# Mutations in an antibody Fv against a C-type cytochrome

The target was a C-type cytochrome from Arcobacteraceae, or possibly one domain of it.

Target (residues unprefixed): MAVSDATESASAKVAAAAPSINAQALFGACAGCHGQNGEKPALGKSQVIQGWDKAKVIEALNGYKDGSYGGVMKGVMKGQVATKSDAEIDALAEFISNL

Starting Fv (heavy chain H:, light chain L:, each numbered sequentially): VH: QVQLQQSGAELVKPGASVKLSCKASGYLSPIALYYWVKQRPGQGLEWIGEIVSVIDLRNFNEKFKSKATLTVDKSSSTAYMQLSSLTSEDSAVYYCTRARADIYWGQGTLVTVSA VL: DIQMTQSPASLSVSVGETVTITCRASENIDNHFAWYQQKQGKSPQLLVYAGSRLEDGVPSRFSGSGSGTQYSLKINSLQSEDFGSYYCQHSGEESTTFGGGTKLEIK

Folding the sequences together gives this model.
Amino acid sequence: MAVSDATESASAKVAAAAPSINAQALFGACAGCHGQNGEKPALGKSQVIQGWDKAKVIEALNGYKDGSYGGVMKGVMKGQVATKSDAEIDALAEFISNL
Amino acid sequence: QVQLQQSGAELVKPGASVKLSCKASGYLSPIALYYWVKQRPGQGLEWIGEIVSVIDLRNFNEKFKSKATLTVDKSSSTAYMQLSSLTSEDSAVYYCTRARADIYWGQGTLVTVSA
Amino acid sequence: DIQMTQSPASLSVSVGETVTITCRASENIDNHFAWYQQKQGKSPQLLVYAGSRLEDGVPSRFSGSGSGTQYSLKINSLQSEDFGSYYCQHSGEESTTFGGGTKLEIK
């Protein structure tokens, strides 16, 4: 499947492009609600994201971006990720997974 | 550091309305959740409802859905709660909170409803 | 909506004792759970969040534990400043619920 190969290639291409993406700076906006190490429930509502693996983070960020991932905080998170590229999401998820 | 300053005590008559304010100061980002808590004298804490700034999202304890109205003025960083059709059961201290990564509490506003 | 059953309603204890306060949720709340302390005439203060994480600045004699529907706050070696009221809280997607409270009094 081209999507499946493109996803693996895109992940590799995203990883190769990641040197120009500052994931720590991207996470700075997230840290205001999630804590500096992802250790806080955002707005008193979210799950703690510290300890999530990269795949779980990617699924959540993309789910918020396309509106399929839910919860009360759907509108807040969609606004945070709506303009992020696939490369930015991949770099951010890699960063979060190492918190 | 964020601080929340709530409006002063209110002495009101039954049937009236009152609008309580909760002004946030310090280093503020625009997205926050505000919620309000009622505490009658010698009683426990009762959640009233919440509002998320920057989006039109409100949730209420069903008990307070027709009693309380929540708004936020983003330009002044002030959350408001209006309580309508006051009765003696509404006499309480009312707290506001503001949450992001951390949760901050105001000092409380005493509302006394007296004939 | 989720009900939070907190016990005991009150405790009379001496400085230096160890106390445990419990809270039961009516359904699984997946650690969307906090403990608050309220001293007389003051706003509530967060002690424990996410079930077991200690808020910065809270003394290590406080600890939270539990999961699912049952949660506990333990205070080891009680100090005089620990007397007051304690509340559990669930913070859900569309609602927040406090337990009935526990008044901790000096014996």
């Amino acid at each position: 499947m081209a999507v499946s190969d493109a996803t693996e290639s895109a992940s590799a291409k995203v990883a190769a492009a990641a040197p120009s993406i500052n994931a720590q700076a991207l996470f700075g906006a997230c840290a205001g609600c999630h804590g500096q190490n992802g250790e806080k429930p955002a707005l008193g509502k979210s799950q703690v994201i510290q300890g999530w693996d990269k795949a779980k983070v990617i699924e959540a960020l993309n789910g918020y971006k396309d509106g399929s991932y839910g919860g009360v905080m759907k509108g807040v998170m969609k606004g945070q990720v709506a303009t992020k590229s696939d490369a930015e999401i991949d770099a951010l998820a890699e960063f979060i997974s190492n918190l | 550091q964020v601080q929340l300053q709530q409006s002063g005590a209110e002495l009101v008559k039954p049937g009236a309305s009152v609008k309580l304010s909760c002004k946030a100061s310090g280093y503020l980002s625009p997205i926050a959740l505000y919620y309000w808590v009622k505490q009658r004298p010698g009683q426990g804490l009762e959640w009233i409802g919440e509002i998320v700034s920057v989006i039109d999202l409100r949730n209420f304890n069903e008990k307070f859905k027709s009693k309380a109205t929540l708004t936020v003025d983003k330009s002044s960083s002030t959350a408001y709660m209006q309580l309508s059709s006051l009765t003696s059961e509404d006499s309480a201290v009312y707290y506001c909170t503001r949450a992001r990564a951390d949760i901050y509490w105001g000092q409380g506003t005493l509302v006394t409803v007296s004939a | 909506d989720i009900q939070m059953t907190q016990s005991p309603a009150s405790l009379s204890v001496s400085v230096g004792e160890t106390v445990t306060i419990t809270c039961r949720a009516s359904e699984n709340i997946d650690n969307h759970f906090a403990w608050y302390q309220q001293k007389q005439g003051k706003s509530p203060q967060l002690l424990v969040y996410a079930g077991s994480r200690l808020e910065d600045g809270v003394p290590s004699r406080f600890s939270g534990s539990g999961s699912g529907t049952q949660y506990s706050l333990k205070i080891n070696s009680l100090q005089s400043e620990d007397f007051g009221s304690y509340y559990c809280q669930h913070s859900g997607e569309e609602s927040t619920t406090f337990g009935g409270g526990t008044k901790l009094e000096i014996k």

All structures and outcomes here came from computational prediction, and none from an assay.

## H:R100I and L:E93F

With H:R100I in CDR-H3 and L:E93F in CDR-L3, the mutant underperformed the starting design, the initial reference, in silico. H:Ile100 kept a backbone hydrogen bond with Leu43 but lost arginine's bond to Gly32 and its packing against Gly32 and Cys33. L:Phe93 added Gly71 to the existing Val72 contact.

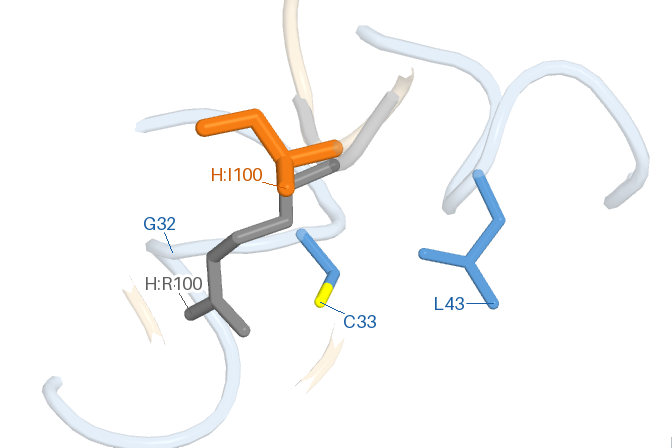
H:R100I near Gly32, Cys33 and Leu43, with the old side chain gray, the new one orange and target residues blue. Here and below, any dashes link polar atoms that lie close in one sampled model; the text counts only contacts that most of the models share.

## H:A32P and H:L33Y

The CDR-H1 mutations H:A32P and H:L33Y reduced predicted binding. H:Tyr33 reached Leu43 as well as leucine's partner Lys45, while H:Pro32 lost alanine's faint contact with Leu43. Proline's rigidity or tyrosine's bulk may have suited the loop poorly.

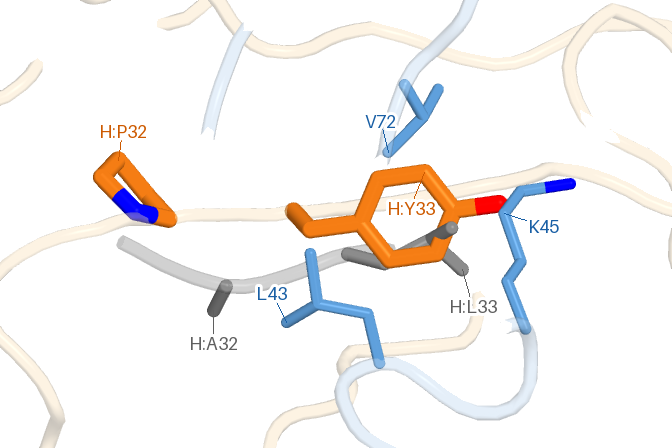
H:L33Y and H:A32P beside Leu43, Lys45 and Val72.

## L:R53H, L:E55H and L:T96K

Combining L:R53H and L:E55H in CDR-L2 with L:T96K in CDR-L3 greatly reduced predicted binding. The original residues had, respectively, hydrogen-bonded to Gln50, formed a salt bridge with Lys40 and grazed Lys45. The mutant could not be placed reliably, so repulsion between L:Lys96 and Lys45 remained a conjecture.

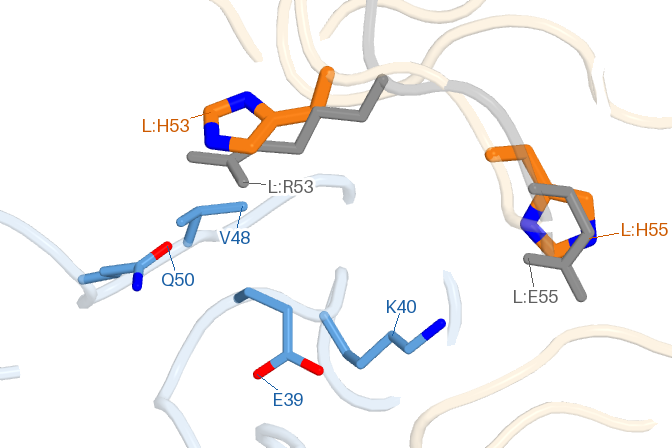
L:R53H and L:E55H with Glu39, Lys40, Val48 and Gln50.

## H:I31M and L:E93M

H:I31M in CDR-H1 and L:E93M left predicted binding essentially unchanged. H:Met31 retained Val76 and added Leu43, while L:Met93 extended from Val72 to Lys45 and Met73. The flexible methionines touched more of the target without evident benefit and were not kept.

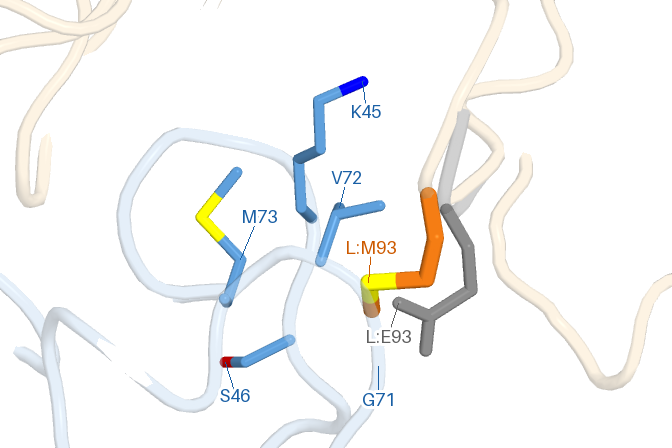
L:E93M among Lys45, Gly71, Val72 and Met73.

## H:V52S and L:E93L

The mutant pairing H:V52S in CDR-H2 with L:E93L underperformed in silico. H:Ser52 lost valine's marginal contact with Val76. L:Leu93 only brushed Lys45, Gly71 and Val72, whereas glutamate had rested against Val72, so greater hydrophobicity brought no closer fit.

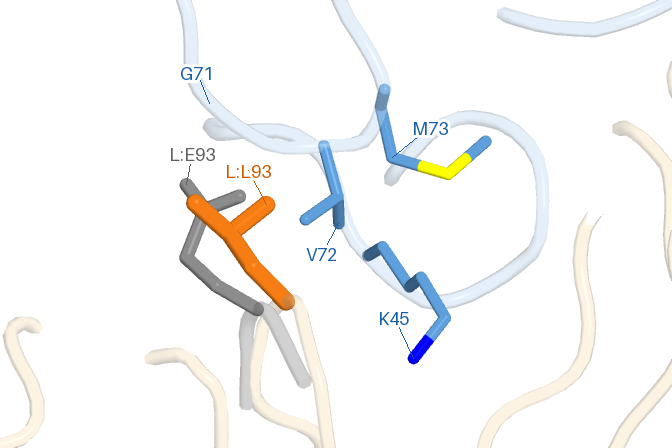
L:E93L near Lys45, Gly71, Val72 and Met73.

## L:Y49L, L:S91Q and L:E93L

The framework mutation L:Y49L, with L:S91Q and L:E93L in CDR-L3, sharply reduced predicted binding. L:Gln91 pressed on Gly44, which serine had merely skimmed, and L:Leu93 again sat loosely. L:Leu49 kept Pro41 but lost Lys40, suggesting that tyrosine's broad ring had provided useful cover for that lysine.

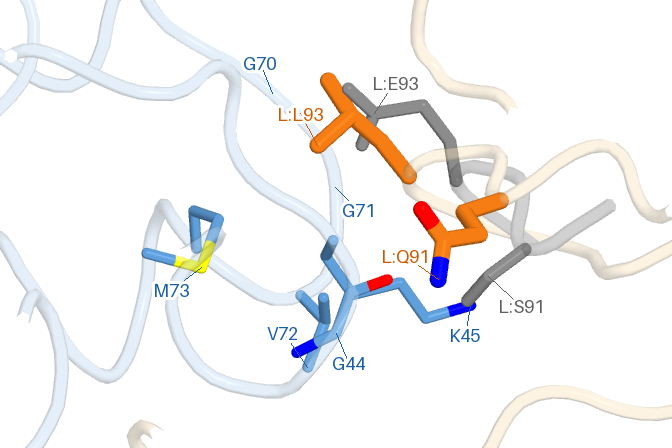
L:E93L and L:S91Q with Gly44, Lys45 and Gly70 through Met73.

## H:I31L and L:R53N

Predicted binding was about the same after H:I31L and L:R53N, and the reference stood. H:Leu31 lay against Val76 as its isomer had. L:Asn53 lost arginine's hydrogen bond to Gln50, which therefore appeared dispensable.

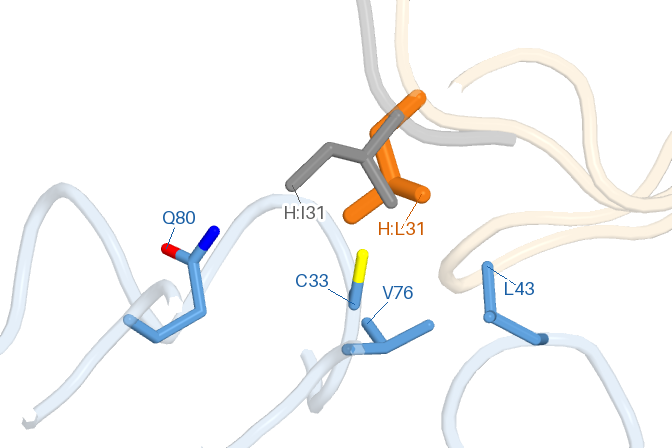
H:I31L beside Cys33, Leu43, Val76 and Gln80.

## H:R100S and L:H32S

Carrying H:R100S and the CDR-L1 mutation L:H32S, this mutant outperformed the reference in silico and replaced it. H:Ser100 gave up arginine's contacts with Gly32 and Cys33 but kept the backbone bond with Leu43. L:His32 had bonded to the Lys45 backbone and leaned on Gln47; L:Ser32 hydrogen-bonded to Gln47 instead.

Elsewhere, H:Ile31 reached Cys33, H:Ile55 reached Gly75 and L:Ser91 bonded to Lys45, although L:Glu94 left Val72. The smaller side chains may have let neighboring loops settle, but their contributions could not be separated.

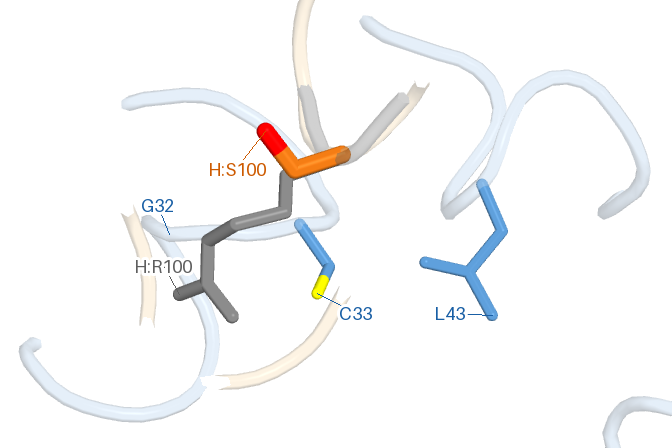
H:R100S next to Gly32, Cys33 and Leu43.

## H:I31R and H:A101Q

H:I31R with H:A101Q in CDR-H3 reduced predicted binding severely, and no dependable complex emerged. H:Ile31 had contacted Cys33, Val76 and Gln80. H:Ala101 had nestled against Cys33 and Lys40, its backbone bonded to that of Gly32. Long polar side chains plausibly fitted one or both sites badly.

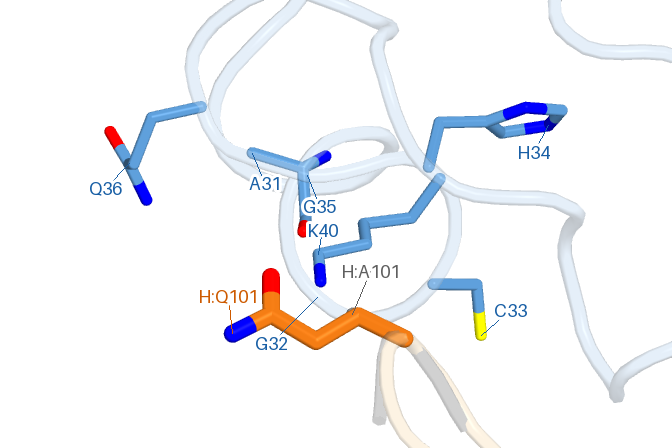
H:A101Q with Ala31 through Gln36 and Lys40.

## H:L33V and L:S32I

H:L33V and L:S32I made no appreciable difference to predicted binding and were not retained. The shorter H:Val33 still met Leu43 and Lys45. L:Ile32 exchanged the hydrogen bond to Gln47 for packing along Lys45, Ser46 and Gln47, possibly an even trade.

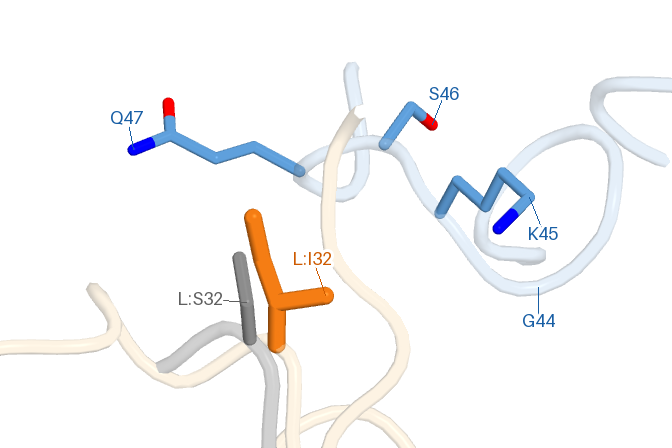
L:S32I alongside Gly44, Lys45, Ser46 and Gln47.

## H:S29V and H:S100L

With H:S29V in CDR-H1 and H:S100L, the mutant underperformed in silico. H:Val29 lost serine's light touch on Gly32 and Cys33. H:Leu100 kept the Leu43 backbone bond and now covered Gly32 and Cys33, while H:Ile31 lost Cys33. Bulk in CDR-H3 may have displaced CDR-H1 from this shared patch.

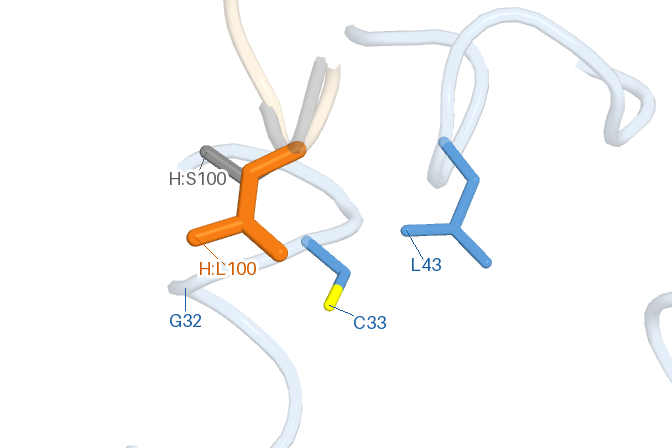
H:S100L near Gly32, Cys33 and Leu43.

## H:S100D and H:D102P

After the CDR-H3 mutations H:S100D and H:D102P, predicted binding was much reduced. H:Asp100 preserved the backbone bond with Leu43, but H:Pro102 abolished a salt bridge to Lys40, and L:Ser91 lost its bond to Lys45. A carboxylate two positions away apparently could not stand in for H:Asp102.

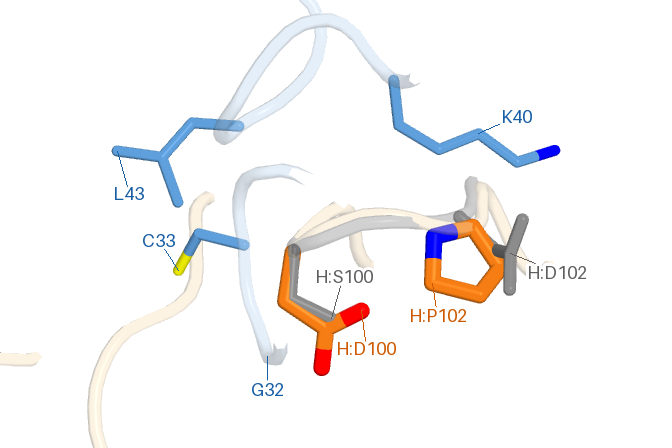
H:S100D and H:D102P with Gly32, Cys33, Lys40 and Leu43.

## H:E50W, H:A101K and L:S91Y

A mutant bearing H:E50W in CDR-H2, H:A101K and L:S91Y underperformed by a wide margin in silico. H:Trp50 and L:Tyr91 packed broadly around Lys45, replacing a salt bridge and a hydrogen bond to it. H:Lys101 kept alanine's contacts and added Gly35, but brought a positive charge near Lys40. The extra packing probably could not offset poorer charge pairing.

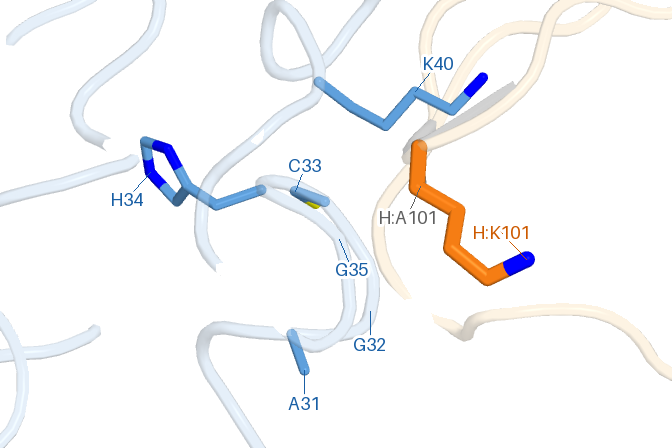
H:A101K beside Ala31 through Gly35 and Lys40.

## H:V52I and L:E55A

H:V52I and L:E55A left predicted binding roughly level, so the reference remained. H:Ile52, like valine, made only glancing contacts. L:Ala55 gave up glutamate's salt bridge to Lys40, suggesting that this bridge was secondary while H:Asp102 was present.

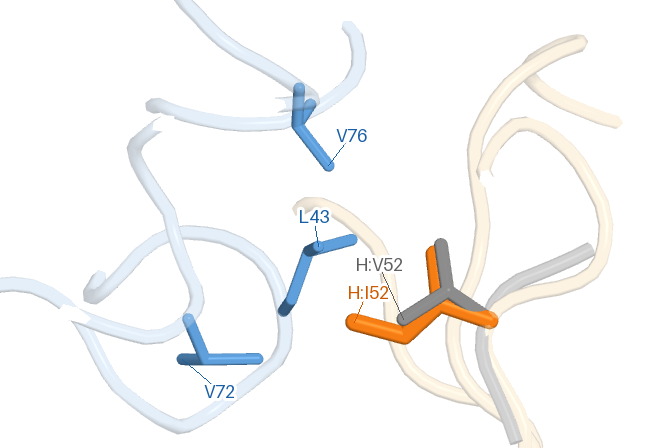
H:V52I near Leu43, Val72 and Val76.

## L:G92T and L:T96S

The CDR-L3 mutations L:G92T and L:T96S improved predicted binding, and the mutant became the reference. Local contacts did not explain this: L:Thr92 kept glycine's backbone bond to Lys45, L:Ser96 no longer grazed that lysine, and L:Ser91 lost its bond to it. However, H:Leu33, H:Val52 and H:Ile55 all gained packing against Met73, perhaps through a small shift of the Fv.

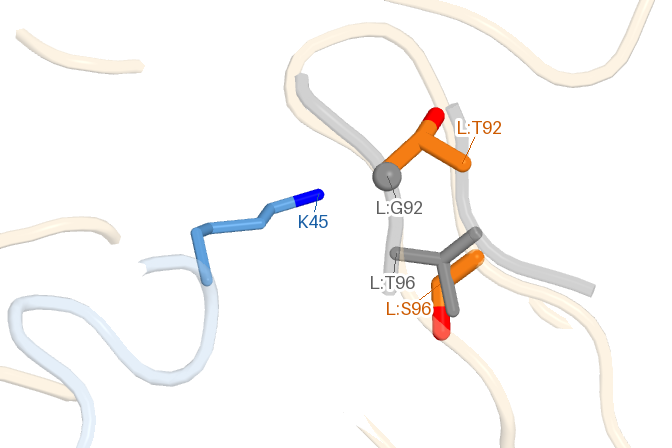
L:G92T and L:T96S with Lys45.

## H:V52Y, H:D102Q and L:Y49Q

Together, H:V52Y, H:D102Q and L:Y49Q strongly reduced predicted binding. Lys40 lost both its salt bridge to H:Asp102 and its aromatic cover, with L:Gln49 retaining only Pro41. H:Tyr52 met Leu43 and Val76 instead of Met73, which H:Leu33 and H:Ile55 also left. Either disruption could have contributed.

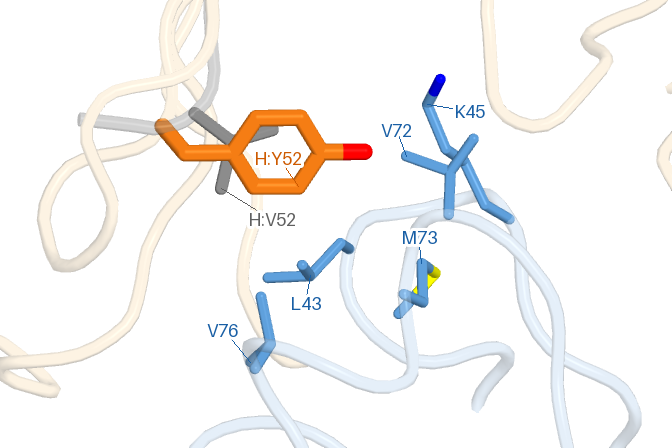
H:V52Y among Leu43, Lys45, Val72, Met73 and Val76.

## H:L33F and H:A101E

The H:L33F and H:A101E mutant underperformed heavily in silico, and its placement on the target was uncertain. H:Leu33 had fitted against Leu43, Lys45 and Met73, and H:Ala101 against Cys33 and Lys40. Both replacements were larger, making crowding a possible cause.

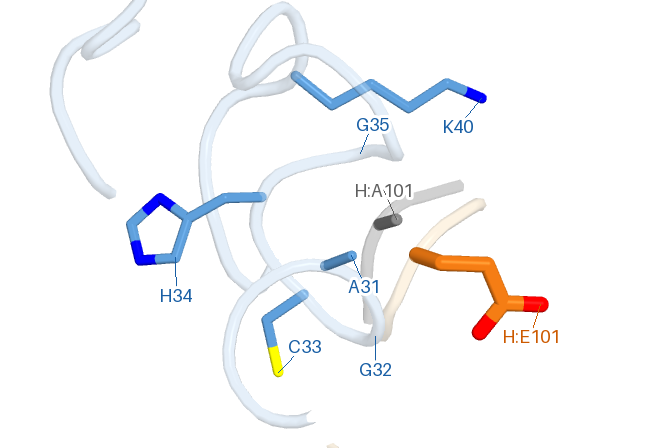
H:A101E with Ala31 through Gly35 and Lys40.

## H:S29F, H:Y34W and H:S53P

With H:S29F and H:Y34W in CDR-H1 and H:S53P in CDR-H2, predicted binding was improved, and all three were kept. H:Phe29 spread over Gly32 and Cys33, where serine had met only Gly32, while H:Ile31 lost Val76. A flat ring can lie well on the backbone that glycine exposes, which may have helped. The other two positions made no stable target contact before or after, but could have influenced loop shape.

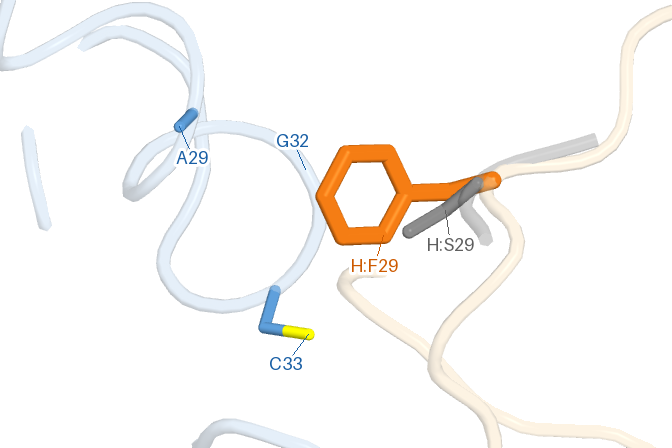
H:S29F beside Ala29, Gly32 and Cys33.

## The resulting design

This last mutant was the best overall and far outperformed the starting Fv in silico. It carried H:S29F, H:Y34W, H:S53P, H:R100S, L:H32S, L:G92T and L:T96S.

Final Fv: VH: QVQLQQSGAELVKPGASVKLSCKASGYLFPIALWYWVKQRPGQGLEWIGEIVPVIDLRNFNEKFKSKATLTVDKSSSTAYMQLSSLTSEDSAVYYCTRASADIYWGQGTLVTVSA VL: DIQMTQSPASLSVSVGETVTITCRASENIDNSFAWYQQKQGKSPQLLVYAGSRLEDGVPSRFSGSGSGTQYSLKINSLQSEDFGSYYCQHSTEESSTFGGGTKLEIK

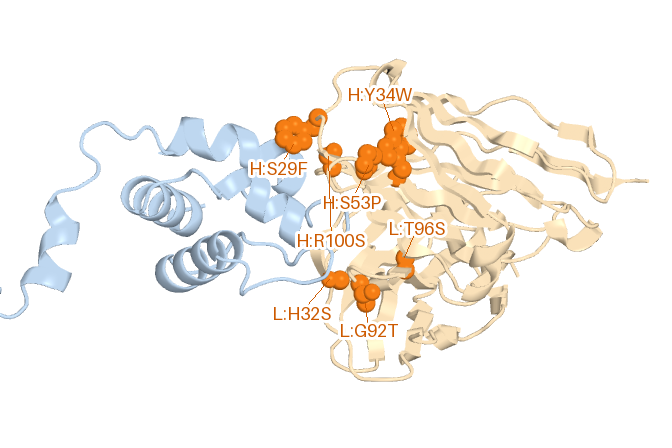
The final complex, with the target pale blue, the binder pale orange and side chains differing from the start as orange spheres.

## What the predictions favored

No mutation was tried alone, so these preferences are inferences. The predictions favored acidic partners for two target lysines: H:Glu50 for Lys45, and H:Asp102 for Lys40, with aromatic L:Tyr49 alongside. The polar contacts of L:Arg53 and L:Glu55 seemed less important.

Around Gly32, Cys33 and Leu43, they favored small, neutral CDR-H3 residues, with H:Ser100 and H:Ala101 bonding through their backbones and aromatic H:Phe29 covering the adjacent surface. Leu43, Met73 and Val76 were suited by moderately sized aliphatic side chains at H:Leu33, H:Val52 and H:Ile55, while H:Ile31 tolerated similar hydrophobic replacements. Small hydroxyl-bearing residues, L:Ser32, L:Thr92 and L:Ser96, accompanied predicted gains.

The changes to avoid were enlarging H:Ala101, placing bulky or acidic residues at H:Ser100, putting aromatic rings at H:Leu33 or H:Val52, and removing either lysine's principal salt bridge, even in exchange for more packing.